# Mutating a minibinder against the nucleoid-associated protein YejK

Target, bacterial YejK: MDSPSETRTLLKAFSDFVESEDMAEEQAREKTETLVDYATSQARIGEPMTLDALSELMDDQQPRAFYDYIRNKDYGLSPEIPADKRTLNQFRRFTGRAEGLSISFEAHLLGSKVEYDEERDMLIIRQLPTQLKDQLKRRKD

Starting binder: GEVMVEVITPFLSALKVIFHSWDHPEYTYIDNFYDEDGKSVVVVMVEEDYLDLFIYEIKEKLKDHPVEIKV

All structures and effects on binding described here come from computational predictions, with nothing measured in the lab.

## 1. Leu12Trp

The Leu12Trp variant is predicted to leave the binder less able to bind than the starting design, our first baseline. Leu12, in the binder's helix, packs against target Val18 and Ala28. Tryptophan keeps these and reaches target Ser15, but neighbouring binder Phe11 trades Ala28 for Glu25 on the target. The larger ring probably crowds the site.

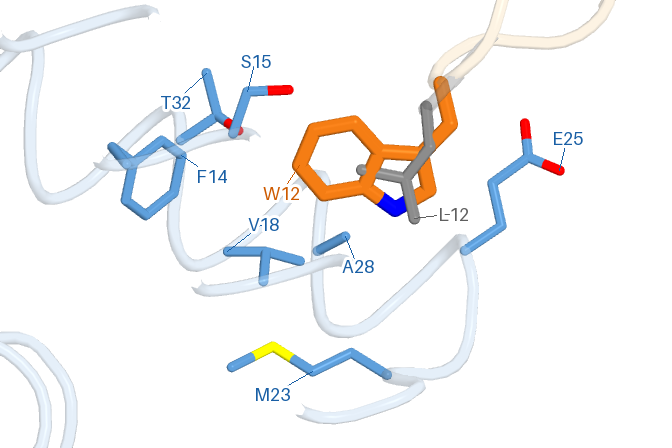
Leu12Trp near target Ser15, Val18 and Ala28, with the old side chain gray, the new one orange and target residues blue. In every panel, a dashed line is a polar contact in that particular model; some don't hold up in repeat predictions, and the text doesn't count them.

## 2. Trp22Met

Trp22Met makes the predicted hold on the target much looser than the baseline's. The helix residue Trp22 lies against target Arg8, Leu11, Thr87 and Phe91. With methionine, no reliable binding arrangement emerges. A slim, flexible chain is probably a poor substitute for the broad indole ring, even though both are hydrophobic.

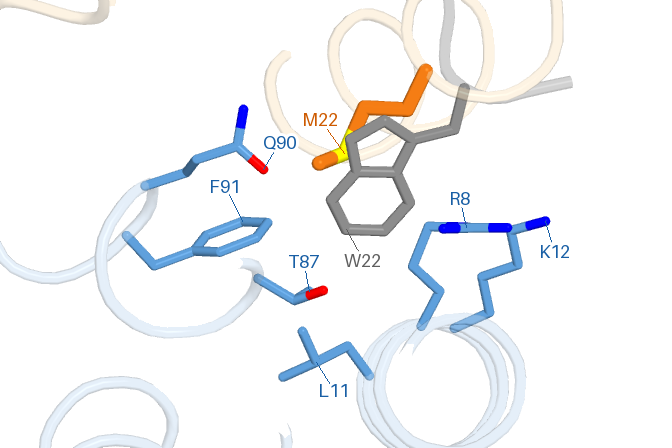
Trp22Met with target Arg8, Leu11, Thr87 and Phe91.

## 3. Phe11Thr

Introducing Phe11Thr sharply decreases the computed affinity. From the binder's helix, Phe11 rests on target Ala28, Arg29 and Thr32 and makes a backbone hydrogen bond with Glu25. The threonine variant cannot be placed with confidence, plausibly because its short side chain cannot cover that surface.

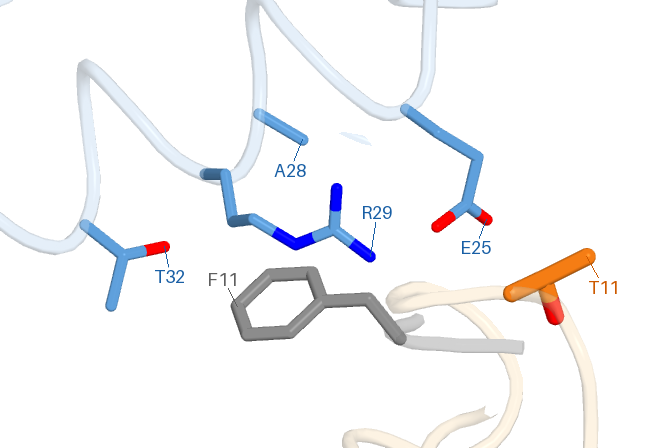
Phe11Thr laid onto the earlier pose, beside target Glu25, Ala28, Arg29 and Thr32.

## 4. Trp22Asn

Trp22Asn is predicted to hurt binding badly. Small, polar asparagine offers little to target Leu11 and Phe91, where tryptophan packs, and the position of the binder again becomes uncertain. Together with the methionine result, this suggests that the site needs a large, flat side chain.

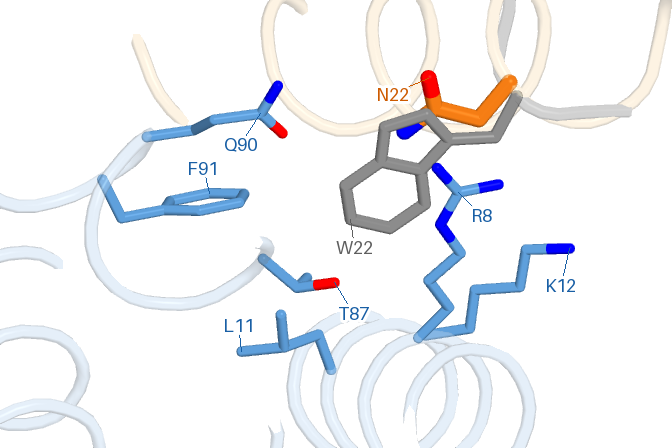
Trp22Asn laid onto the earlier pose, near target Arg8, Leu11, Thr87 and Phe91.

## 5. Glu6Arg

The Glu6Arg variant is expected to bind less well than the baseline. Glu6, on the binder's first strand, forms a salt bridge with target Arg97, whereas arginine finds no lasting partner. Reversing the charge removes an attraction and may add repulsion.

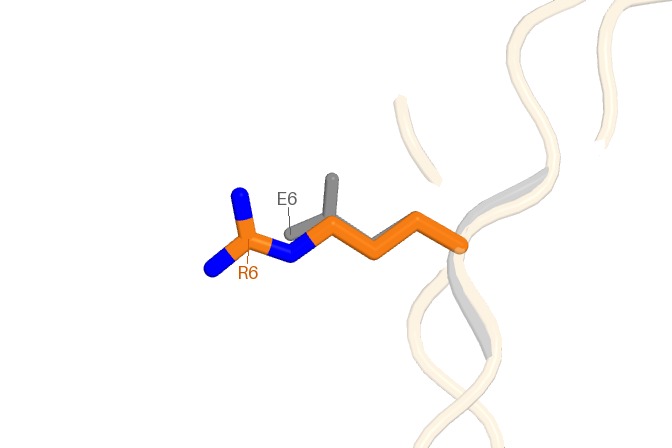
Glu6Arg with the old binder laid onto the new pose, and no target residue close enough to draw.

## 6. Asp23Glu

Asp23Glu loosens the modelled hold on the target. Both acids form a salt bridge from the binder's helix to target Lys12, so the contacts do not explain the loss. The longer, more flexible glutamate may simply fit that pairing less well.

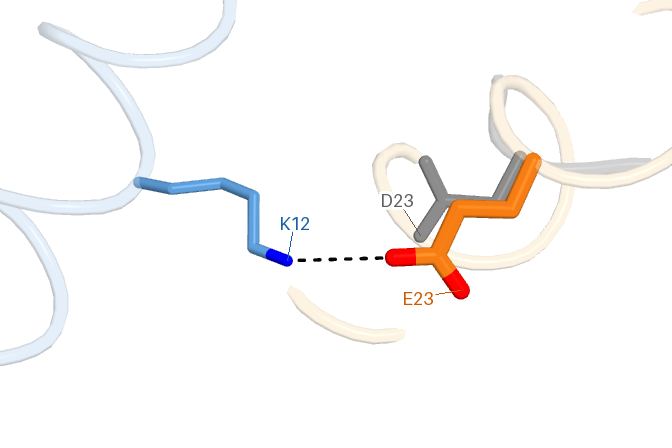
Asp23Glu with target Lys12.

## 7. Lys16Phe

Introducing Lys16Phe greatly lowers the predicted affinity. Lys16, also in the helix, pairs with target Glu19. Phenylalanine cannot make that salt bridge and would put a greasy ring beside a charged group, which may be why no dependable complex is found.

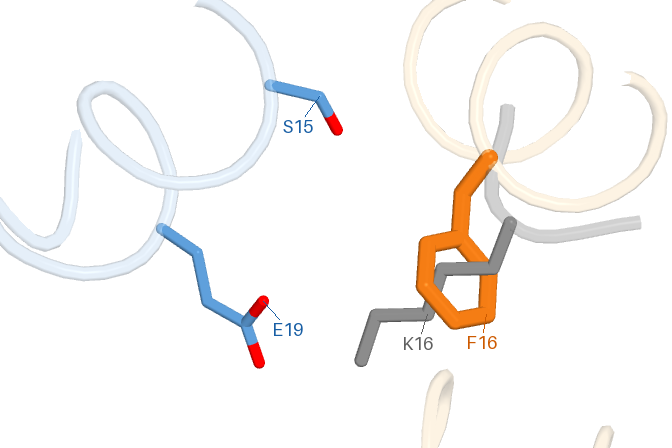
Lys16Phe with target Ser15 and Glu19.

## 8. Tyr29Glu

In the prediction, Tyr29Glu neither helps nor hurts binding appreciably. Tyr29, on the binder's second strand, leans on target Gln90 and hydrogen-bonds to its backbone. Glutamate only grazes Gln90, but binder Asn32 picks up a hydrogen bond to that backbone, perhaps compensating. The baseline keeps its tyrosine.

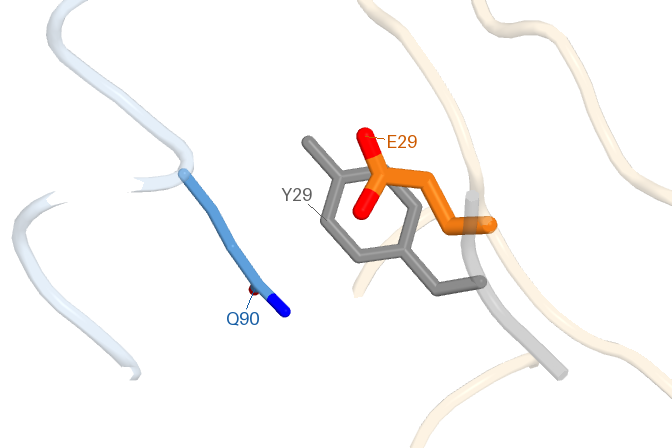
Tyr29Glu with target Gln90.

## 9. Met4Glu

The Met4Glu variant is predicted to be far less able to bind, and it has no well-defined position on the target. Met4, on the first strand, makes no consistent contact with the target, so the interface offers no explanation. A charge here might disturb the binder's own fold.

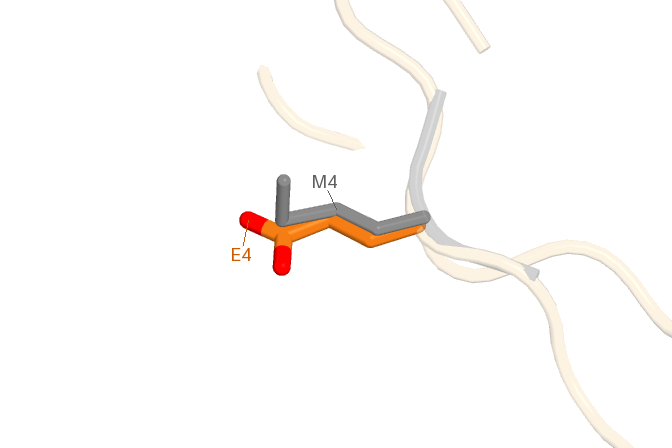
Met4Glu laid onto the earlier pose, with no target residue close enough to draw.

## 10. Asp35Tyr

Asp35Tyr makes the predicted hold much tighter, and this candidate becomes the baseline. Asp35, on the second strand, has no regular partner on the target, while tyrosine packs against target Arg29. Aromatic rings often lie well along arginine's flat guanidinium group.

Other contacts rearrange too. Binder Trp22 gains a hydrogen bond to target Gln90, and binder Asn32 now hydrogen-bonds to target Arg93 and Ser104. Binder Tyr29 lets go of Gln90, and binder Asp31 loses its salt bridge with Arg93. The benefit may therefore come partly from this wider resettling.

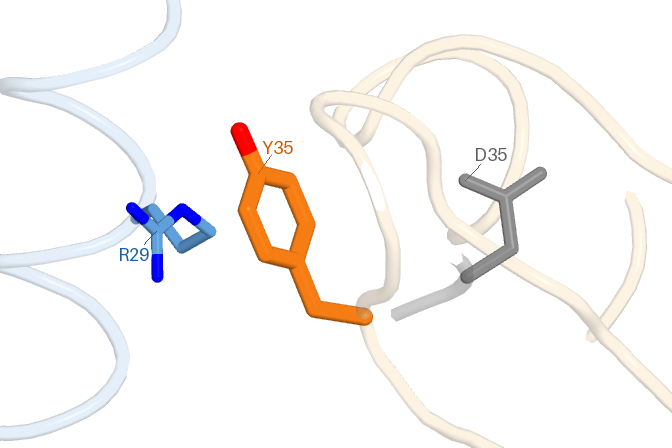
Asp35Tyr beside target Arg29, with the old binder laid onto the new pose.

## 11. Asp31Lys

Introducing Asp31Lys steeply decreases the computed affinity and leaves no trustworthy placement. In the new baseline, Asp31 on the second strand only brushes target Arg93, so lost contact hardly accounts for this. Lysine may instead be repelled by the target's positive charge in this region.

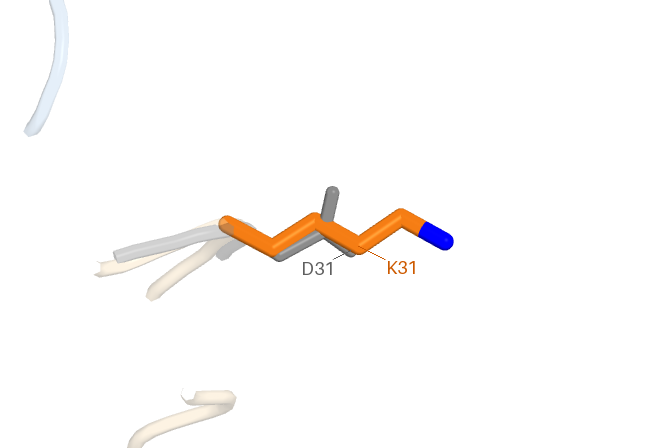
Asp31Lys laid onto the earlier pose, with no target residue close enough to draw.

## 12. Leu12Gln

Leu12Gln is predicted to hurt binding. In this baseline, Leu12 touches target Val18, Glu25 and Ala28 and has a backbone hydrogen bond with Glu25. Glutamine retains only the Val18 and Ala28 contacts, and its polar amide is a poorer match for them. With tryptophan also disfavored, the site seems to prefer a medium-sized hydrophobic residue.

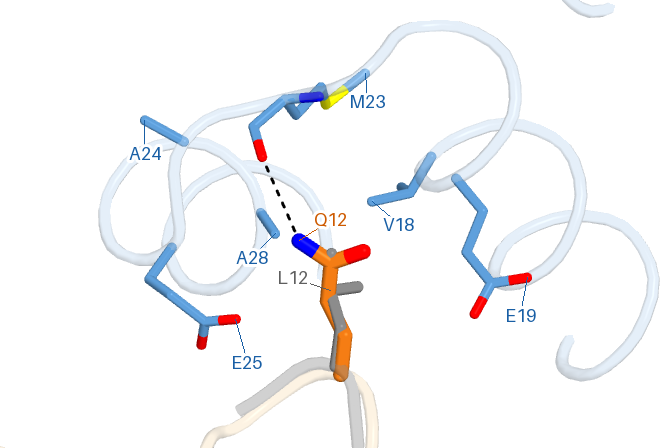
Leu12Gln with target Val18, Glu25 and Ala28.

## 13. Tyr35Phe

The Tyr35Phe variant is expected to bind far less well than the baseline. Phenylalanine keeps the ring that packs on target Arg29, yet the complex can no longer be modelled confidently. That points to a role for the hydroxyl, although Tyr35 shows no hydrogen bond to the target that would explain it.

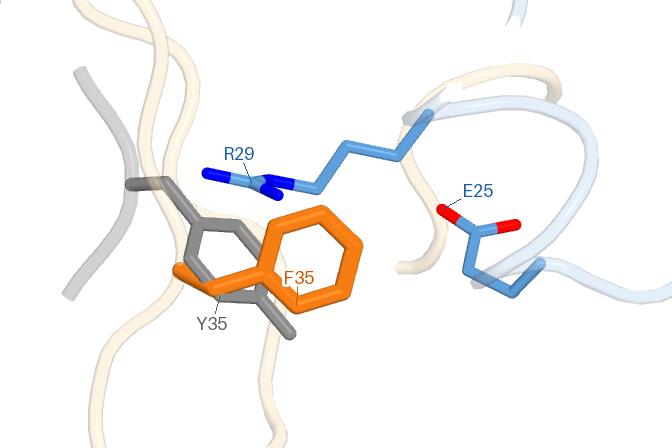
Tyr35Phe with target Glu25 and Arg29.

## 14. Asn32Tyr

Asn32Tyr tightens the modelled hold and is carried forward with Asp35Tyr as the new baseline. On the second strand, asparagine's hydrogen bonds to target Arg93 and Ser104 give way to tyrosine packing on Arg93. Binder Phe33 gains contact with target Gln90, while binder Phe11 leaves target Ala28 and binder Leu15 and Ile18 leave target Phe91. Another ring against an arginine apparently outweighs these losses.

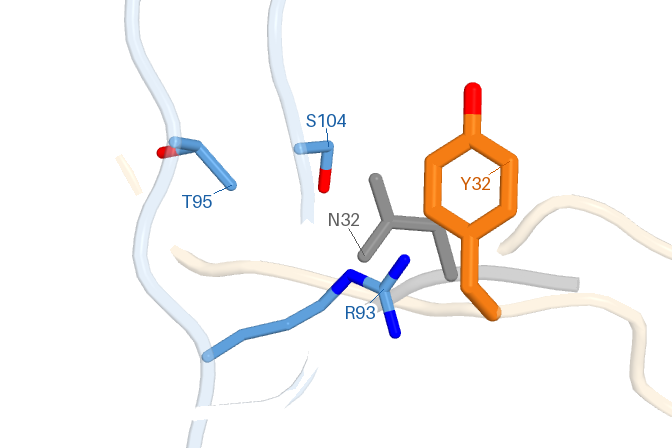
Asn32Tyr with target Arg93, Thr95 and Ser104.

## 15. Phe19Ala

Introducing Phe19Ala greatly reduces the predicted affinity. Phe19 reaches from the binder's helix to cover target Leu11, Lys12 and Ser15. Alanine's methyl group would leave most of that surface uncovered, a likely reason why the variant finds no convincing fit.

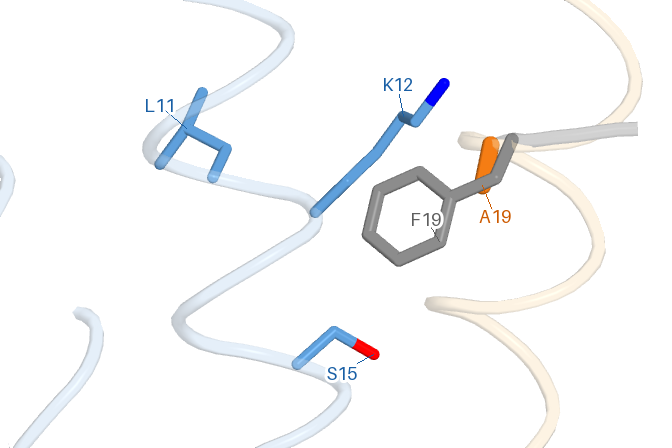
Phe19Ala with target Leu11, Lys12 and Ser15.

## 16. Phe11Lys

By the prediction, Phe11Lys severely hurts binding. Phe11 now sits against target Glu25, Arg29 and Thr32, still with its backbone hydrogen bond to Glu25. Lysine could in principle pair with that glutamate, but it lacks the ring and brings positive charge near Arg29. No reliable complex results.

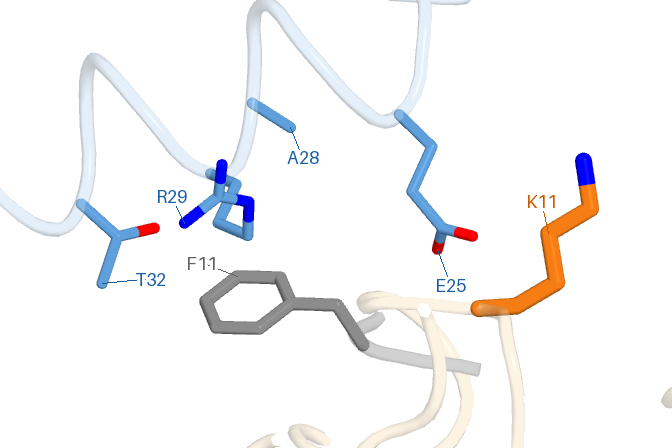
Phe11Lys laid onto the earlier pose, beside target Glu25, Arg29 and Thr32.

## 17. Tyr34Met

The Tyr34Met variant is predicted to be much less able to bind. Tyr34, a second-strand residue that starts out against target Arg29, now packs on target Thr95 and Arg97 and hydrogen-bonds to Arg97. Methionine keeps the packing but drops the hydrogen bond.

Binder Glu36 also loses its salt bridge to Arg97, and binder Phe33 leaves target Gln90. New contacts from binder Leu15 to target Phe91 and from binder Trp22 to Gln90 do not make up the difference. Tyrosine probably helps organize the polar contacts around Arg97.

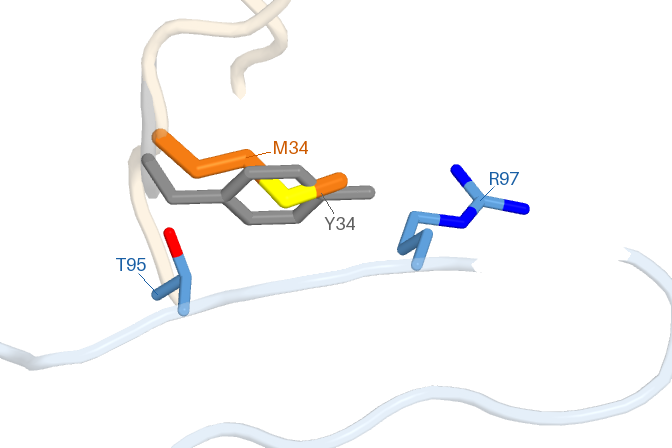
Tyr34Met with target Thr95 and Arg97.

## 18. Phe11Asn

Phe11Asn leaves the computed hold far looser than the baseline's, with the binder's placement unresolved. Asparagine is probably too small and polar to replace the ring against target Glu25, Arg29 and Thr32. Threonine and lysine fare similarly, suggesting that broad nonpolar packing is what matters here.

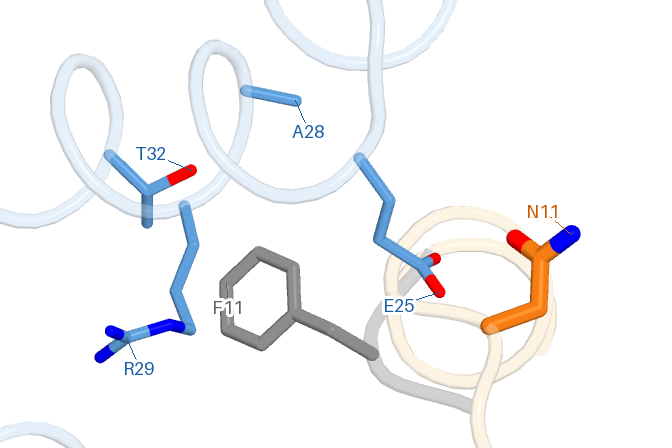
Phe11Asn laid onto the earlier pose, beside target Glu25, Arg29 and Thr32.

## What this target wants from a binder

The best design is candidate 14, which carries Asn32Tyr and Asp35Tyr and is predicted to bind far better than the starting binder.

Final binder: GEVMVEVITPFLSALKVIFHSWDHPEYTYIDYFYYEDGKSVVVVMVEEDYLDLFIYEIKEKLKDHPVEIKV

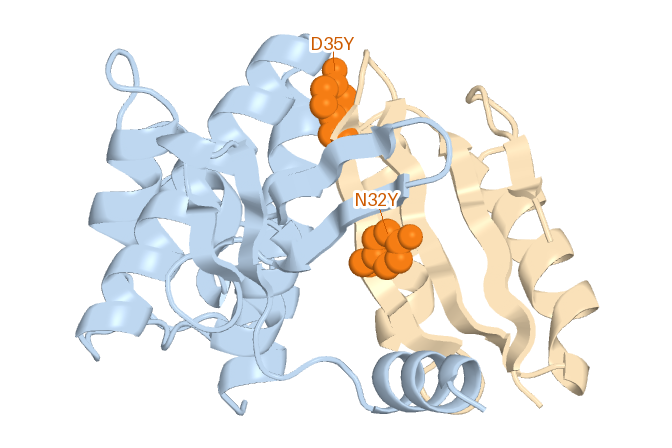
The whole final complex, with the target pale blue, the binder pale orange and the side chains at Asn32Tyr and Asp35Tyr as orange spheres.

On the binder's helix, the predictions favor large aromatics: Phe11 against target Glu25, Arg29 and Thr32, Phe19 against target Leu11, Lys12 and Ser15, and Trp22 against target Arg8, Leu11, Thr87 and Phe91. Binder position 12 does best with leucine, facing target Val18 and Ala28. Binder Lys16 and Asp23 supply complementary charges for target Glu19 and Lys12, respectively.

On the second strand, they favor tyrosines against the target's arginines: Tyr32 on Arg93, Tyr34 on Arg97 and Tyr35 on Arg29. Binder Phe33, on target Gln90 and Phe91, and binder Glu36, paired with Arg97, complete this surface, though neither is tested by mutation. Binder position 29 tolerates glutamate in the starting design.

The predictions argue against replacing the helix aromatics with smaller or more flexible residues, putting a bulky or polar residue at binder position 12, or turning binder Glu6 or Asp31 positive. Even conservative mutations such as Asp23Glu and Tyr35Phe cost predicted affinity, and Met4Glu warns that a position with no steady target contact is not necessarily free to change.